The target was a bacterial CBS domain-containing protein.

Target sequence: MRATVAPIERFMSSVLVVIAPEQPLLEAARLMRLHSIRHLPVVQKGKLVGILSQRDVHLLETLDDVDPARVLVEEAMVRDLYTVEPDEPIDHVASQMAERRIGTAVVAHGPKLLGLFTTTDALRALAAYAIAGEVPGGDEAME

Starting minibinder sequence: MEEEEEEDLEEIEEEEYEFLEEFVKFFRLFPSKELSKEERRKYLKKLIKKFERIEYKREKFERRRRQ

The two are predicted to dock like this:
């Protein structure tokens, strides 16, 4: 009997803060610091149009000819998003993230943004299994 | 200096992708029952420690960026 691998919605992070694409990159950095988050969904007219990561902000800040006060979020954001349904198994999502070399998966149902799944969320999943003292899929509960 | 910081960030990112690969192996190794319960717990602890080290490097990197 194959045990069920947890769906990504179990461990995803809720979206509390978003940013608009025409806002300055400095505002994104401020929000990330204020809310202790490393990823910001970029929303325009109620629709998700991109993801901005702290790494993207840091990389742009290191460029000599870039003024972060003048750079817009849309200039730094990733537009090609990896989006999954909330019932997608977390090992499949993590495998795709590793293969695509991306740090965030978007969890959505139709047009509704539900959350994000990051490497930190993967750690939370591991910690939950460690606390339970069991392993996913191989749990003694299959009887 | 800037190139050195970019290399540090790239190293951290590479370690995160490796962590994701190990995360996937954790979920796929354990249904096989090739590992004892104790061996699986050891594997879990190793993965958690690896991630904590990555987070520590990232926090150090971010503090250097501020001052």

All structures and effects described here were predicted by a structural model and, although plausible, have not been verified by measurement.

The first variant made the substitutions E13W and F23Y in the starting binder, the initial incumbent. Glu13 had formed a salt bridge with target Arg55, and Phe23 had lain among target Ile90, Ala94, Ala122, Ala125 and Leu126. The pair was predicted to weaken binding and was discarded. Trp13 touched target Arg55 and Leu59, while Tyr23 hydrogen-bonded to the backbone of target Ala122 but left Ile90 and Ala125. Either the lost salt bridge or a hydroxyl in a nonpolar site could have been responsible.

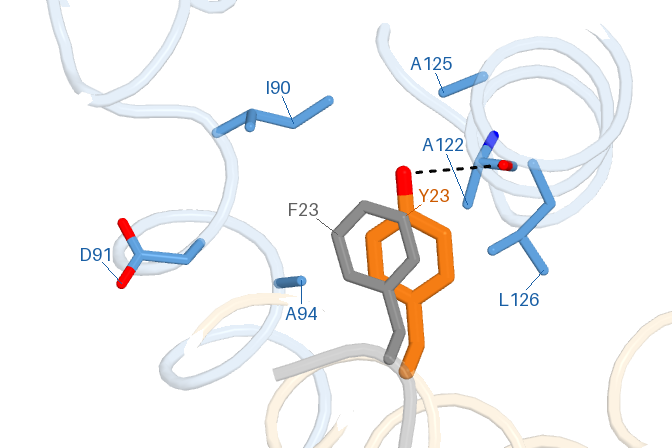
F23Y beside target Ile90, Ala94, Ala122 and Leu126, with the old side chain gray, the new one orange and target residues blue. Each close-up shows one of several predicted models, with close polar atoms joined by dashes; some don't hold up in repeat predictions, and the text doesn't count them.

F51P and R58M altered the binder's second helix, where Phe51 had covered target Thr119, Thr120 and Leu123, and Arg58 had met the like-charged target Arg38. This variant came out behind in the prediction. Pro51 reached only target Leu123, and Met58 stayed against Arg38. Proline's small surface and tendency to disrupt helices probably outweighed any relief of repulsion.

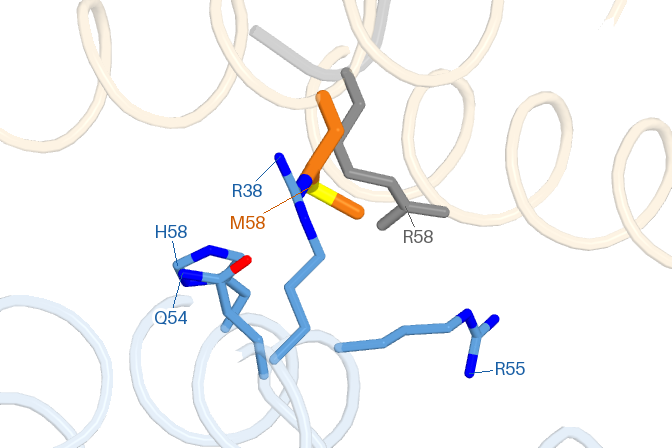
R58M with target Arg38, Gln54, Arg55 and His58.

K33R changed a binder loop residue that had no stable contact with the target. It was predicted to be neutral and was not kept. Arg33 preserved the charge and likewise found no lasting partner.

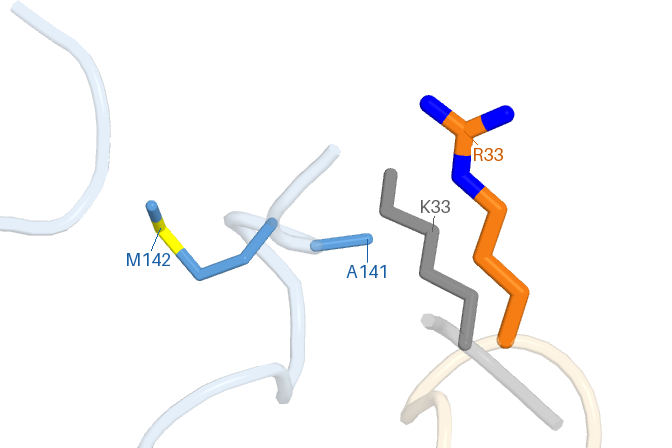
K33R with target Ala141 and Met142.

Y17L was paired with R65I. Binder Tyr17 had rested on target Arg101 and Ile102, hydrogen-bonding to the Arg101 backbone, and Arg65 had formed a salt bridge with target Glu61. Predicted binding was essentially unchanged, and the incumbent stayed. Both polar interactions disappeared, but contacts from Leu17 to target Arg101 and from Ile65 to target His58 may have compensated.

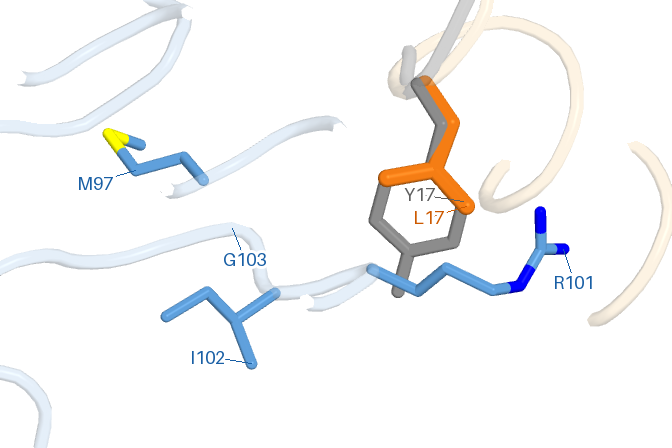
Y17L with target Met97, Arg101, Ile102 and Gly103.

F23H alone replaced the binder ring that spanned the nonpolar site around target Ile90, Ala122 and Leu126. The variant came out level with the incumbent in the prediction. His23 only grazed target Leu126, and the binder shifted, losing other contacts with Met97 and Leu126. New interactions may have offset this: binder Leu9 met target Gln54, Glu10 paired with target Arg55, and Glu16 hydrogen-bonded to target Thr119.

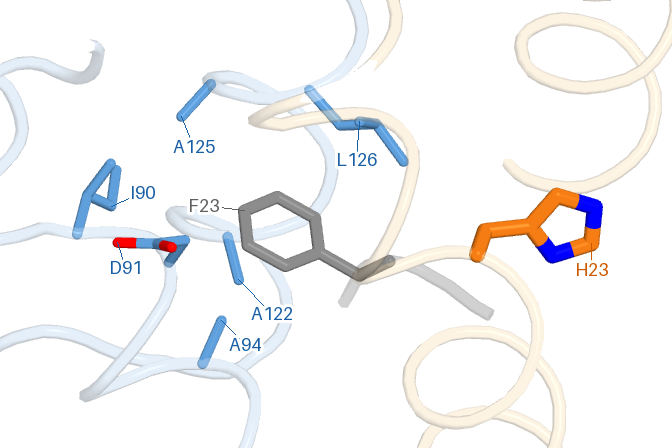
F23H with target Ile90, Ala94, Ala122 and Leu126.

The next variant carried E2A and L20K. Binder Glu2 had been near the like-charged target Asp64, and Leu20 had nestled against target Met97, Ala98 and Thr119. The predicted effect was strongly negative. The binder could not be placed reliably, so no new contacts could be assigned. Burying a charge at position 20 was a plausible cause, although the substitutions were not separated.

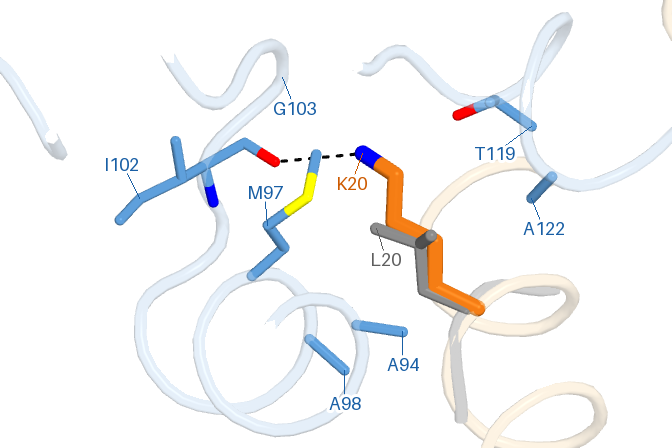
L20K with target Met97, Ala98 and Thr119.

L9F and L44H replaced binder leucines that had touched target Leu59 and target Leu126 and Ala130, respectively. Together they were predicted to be neutral. Phe9 moved to target Arg55 and His58, while His44 kept the old partners and hydrogen-bonded to the target Leu126 backbone. Contacts lost by binder Phe19, Phe27 and Phe30 may have cancelled any gain.

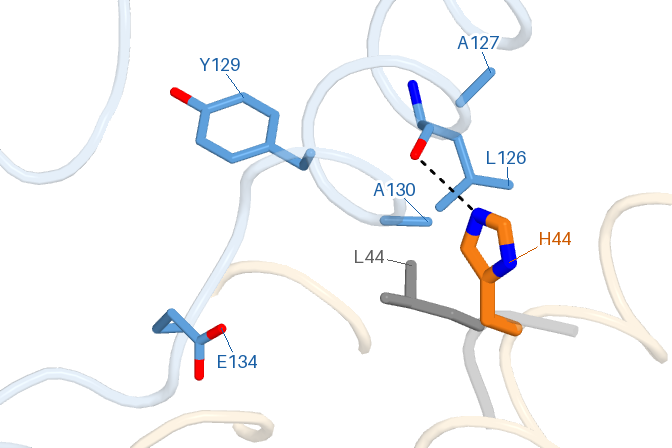
L44H with target Leu126, Ala127 and Ala130.

L44W and R65Q were also made on the starting design, in which Leu44 lay on target Leu126 and Ala130 and Arg65 paired with target Glu61. The prediction showed no appreciable change. Trp44 retained the leucine's partners, suggesting room for a larger side chain, and Gln65 exchanged the salt bridge for a hydrogen bond to target His58.

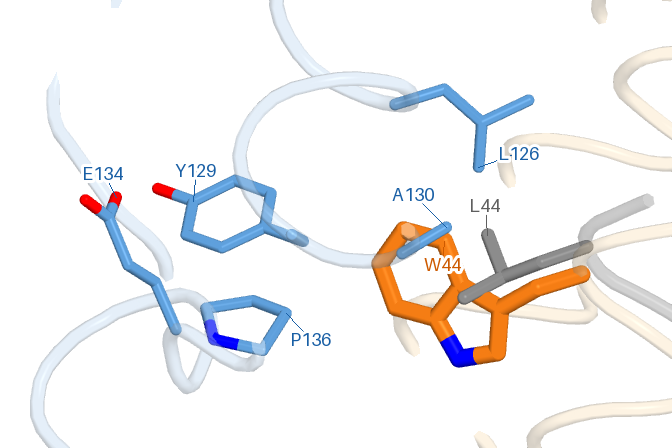
L44W with target Leu126, Tyr129 and Ala130.

L20Y was combined with R40A. Binder Leu20 had contacted target Met97, Ala98 and Thr119, and Arg40 had touched target Val135. The predicted effect was neutral, and neither was retained. Tyr20 kept the leucine's contacts and hydrogen-bonded to the backbones of target Gly103 and Thr119, while Ala40 touched target Ala130. The site apparently accepted a larger ring whose hydroxyl found partners.

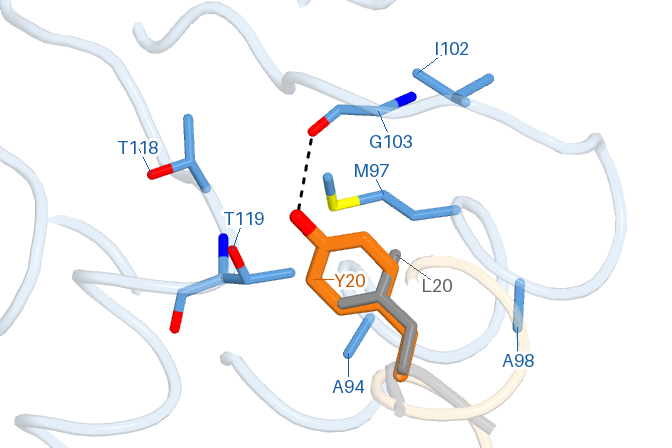
L20Y with target Met97, Ala98, Gly103 and Thr119.

L20A and F26V shortened that same leucine and binder Phe26, which had leaned on target Leu126 and Pro136. They were predicted to weaken binding greatly, and no dependable binding orientation emerged. The first helix had probably lost too much nonpolar surface, though the share of each substitution was unknown.

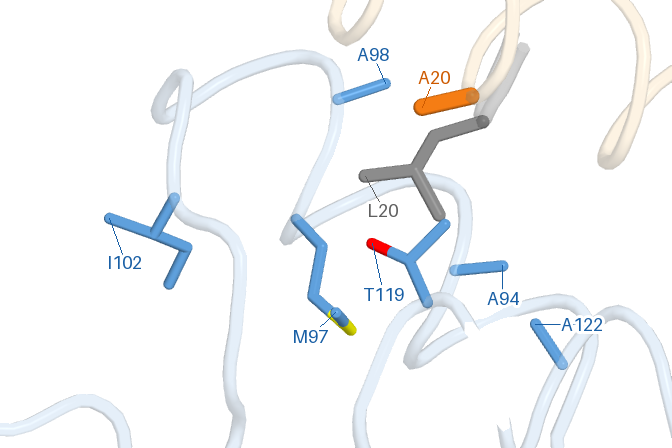
L20A with target Ala94, Met97, Ala98 and Thr119.

R41Q and R58Q removed positive charges from the binder's second helix. Arg41 had no persistent target contact, whereas Arg58 lay against target Arg38. The pair was predicted to be beneficial, and the variant became the incumbent. Gln41 remained unengaged and Gln58 hydrogen-bonded to target Arg55, which lost its salt bridge with binder Glu13. Replacing repulsion with a hydrogen bond was the likeliest explanation, but R41Q may also have contributed.

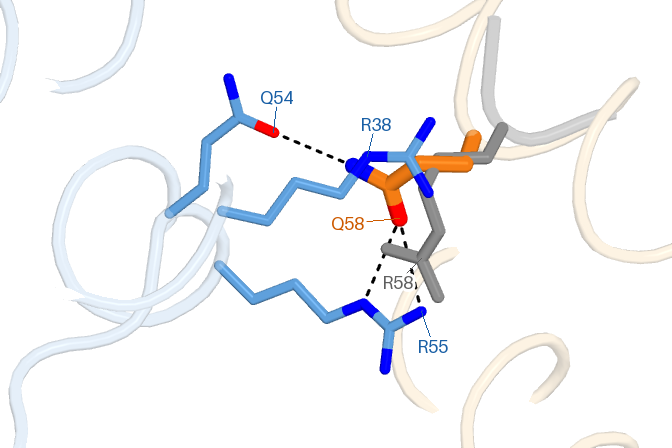
R58Q with target Arg38, Gln54 and Arg55.

P31K and S32K altered the end of the binder's first helix, where neither residue steadily touched the target in the new incumbent. This variant came out ahead in the prediction, and both substitutions were carried forward. Lys31 made a backbone-to-backbone hydrogen bond with target Ala3, touched Val5 and replaced binder Arg28 in a salt bridge with target Asp91. Lys32 had no stable partner. Unlike proline, lysine offers a backbone NH and a positive charge, which may explain the pair's gain.

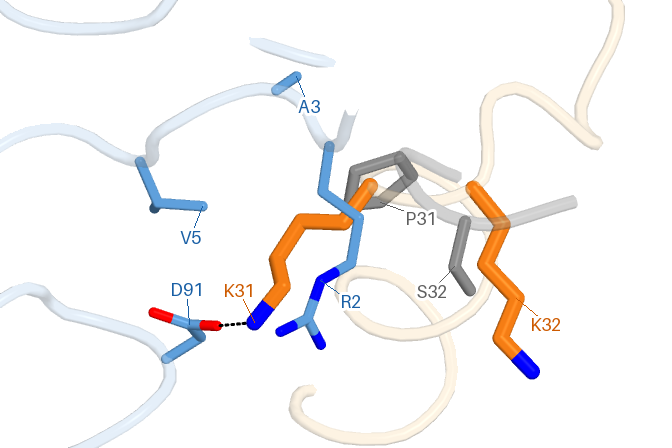
P31K and S32K with target Arg2, Ala3, Val5 and Asp91.

F19Y and L44Q followed. Binder Phe19 had contacted target Thr119 and Leu123, and Leu44 had covered target Leu126, Ala127 and Ala130. The combination was predicted to be deleterious and was dropped. Both residues kept their partners, and Tyr19 added hydrogen bonds to the target backbone, so the contacts did not explain the result. Stripping water from the new polar groups was one possible cost.

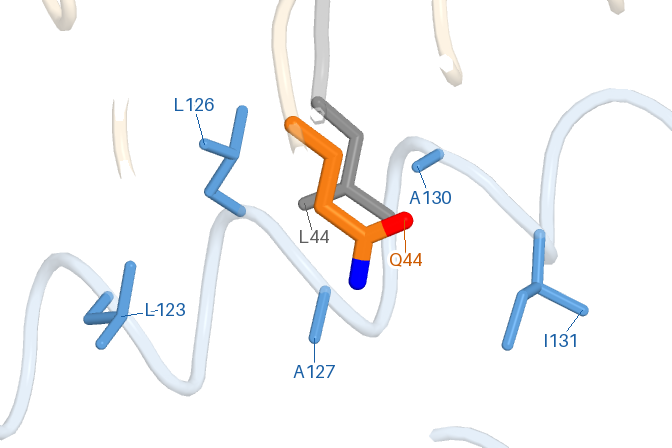
L44Q with target Leu126, Ala127 and Ala130.

L44I changed the same leucine, together with R65I at a binder arginine then hydrogen-bonded to the backbone of target Glu61. The variant was predicted to neither strengthen nor weaken binding, and the incumbent stood. Ile44 touched target Leu126, Tyr129 and Ala130, and Ile65 met target His58. Packing gained and lost elsewhere seemed to balance.

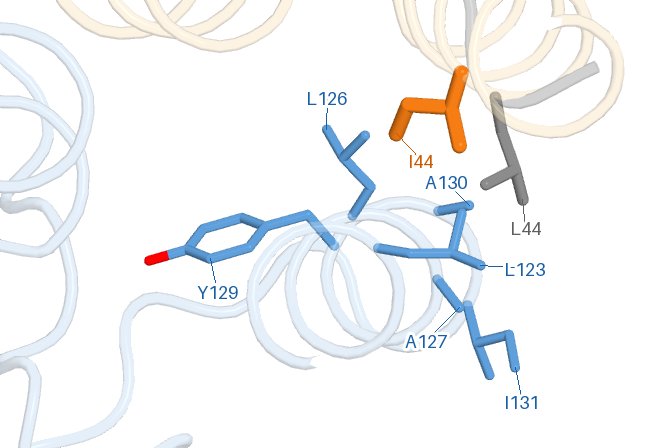
L44I with target Leu126, Ala127, Tyr129 and Ala130.

E21F and F30I both lay in the binder's first helix. Glu21 had only brushed target Ala98, while Phe30 had rested on target Tyr129 and Gly133. The variant fell far behind in the prediction. Phe21 settled against target Ala98, but Ile30 and neighboring Phe26 left target Tyr129 for Ala130, and binder Arg40 lost its hydrogen bond to the Tyr129 backbone. Disruption around this tyrosine was a likely cause, although harm from E21F could not be excluded.

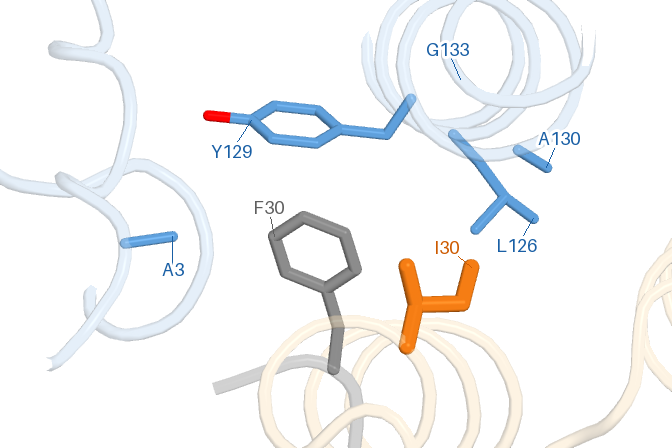
F30I with target Tyr129, Ala130 and Gly133.

L9Q replaced a binder leucine lying against target Arg55 and Leu59. The substitution was predicted to strengthen binding and joined the incumbent. Gln9 kept only the contact with target Arg55, against which binder Gln58 and Phe61 now also packed. Binder Arg40 gained a hydrogen bond to the target Ala130 backbone, and Glu2 was no longer close to target Asp64. The benefit may have come from these adjustments more than from the glutamine's own contact.

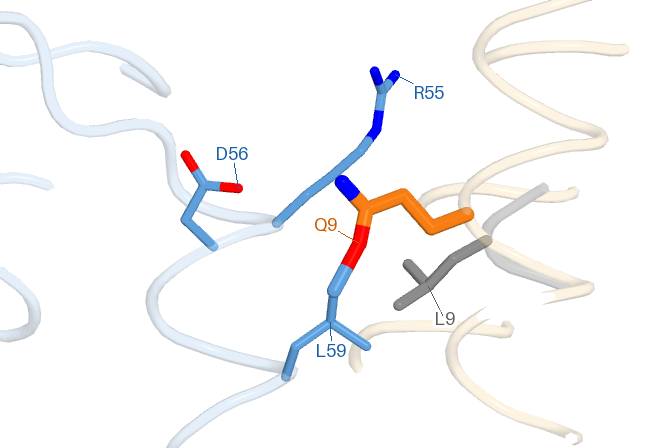
L9Q with target Arg55, Asp56 and Leu59.

V24G removed a binder side chain that had fitted against target Ala94 and Ser95. The predicted effect was negative, so valine was kept. Gly24 scarcely reached target Ser95, although binder Leu20 picked up Ala94. Lost packing and glycine's low helix propensity probably both mattered.

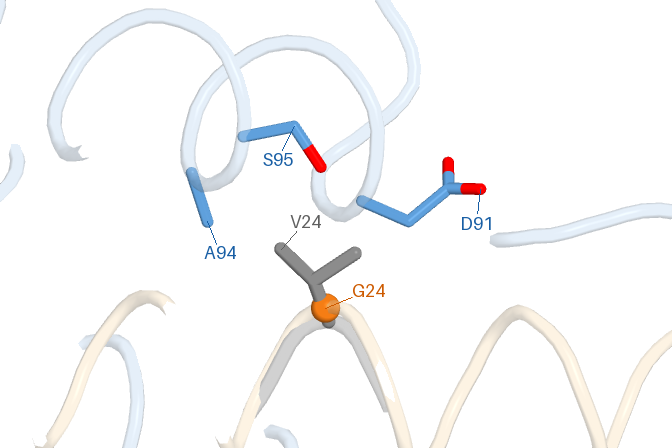
V24G with target Asp91, Ala94 and Ser95.

K33G removed the binder's loop lysine, which by then made glancing contact with target Arg2. It was predicted to be neutral and was not adopted. Gly33 had no lasting contact, suggesting, as K33R had, that this side chain contributed little.

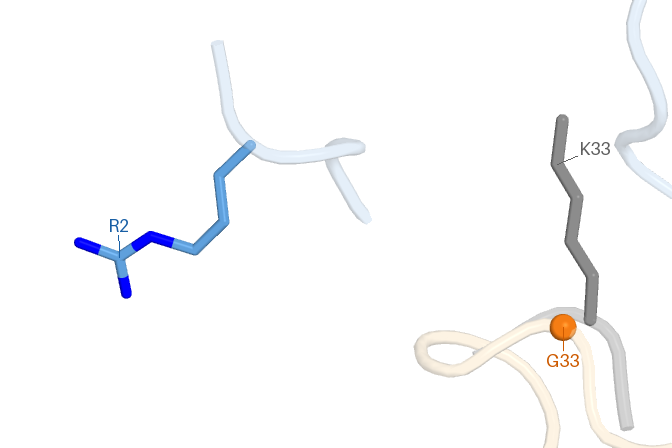
K33G with target Arg2.

The best design overall carried L9Q, P31K, S32K, R41Q and R58Q. It came out far ahead of the starting binder in the prediction, with a confidently modelled interface.

Final sequence: MEEEEEEDQEEIEEEEYEFLEEFVKFFRLFKKKELSKEERQKYLKKLIKKFERIEYKQEKFERRRRQ

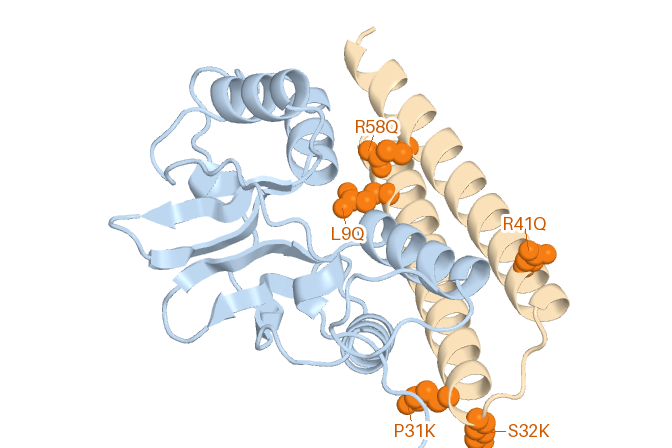
The final complex, with the target pale blue, the binder pale orange and the side chains that differ from the start as orange spheres.

Taken together, the predictions favored a nonpolar face on the binder's first helix. Leu20, Phe23 and Val24 covered the target surface around Ala94, Met97 and Ala122, while Phe26, Phe27 and Phe30 gathered around target Tyr129. Binder Phe19 and, from the second helix, Phe51 covered target Leu123. Binder position 20 suited a bulky uncharged residue, leucine or tyrosine, and position 24 favored valine over glycine. Position 23 tolerated histidine with a shift of the binder, and position 44 accepted histidine, tryptophan or isoleucine in paired substitutions. Positions 17, 33 and 65 also appeared permissive.

Around this core, the predictions favored polar residues matched to the target's charges: glutamines at binder positions 9 and 58 beside target Arg55, and lysine at 31 beside target Asp91. Of these, only Gln9 was tested alone. Paired substitutions pointed, with less certainty, to avoiding arginine opposite target Arg38, charge at binder position 20, smaller side chains at 20, 26 and 30, tyrosine at 19 or 23, and proline within the second helix.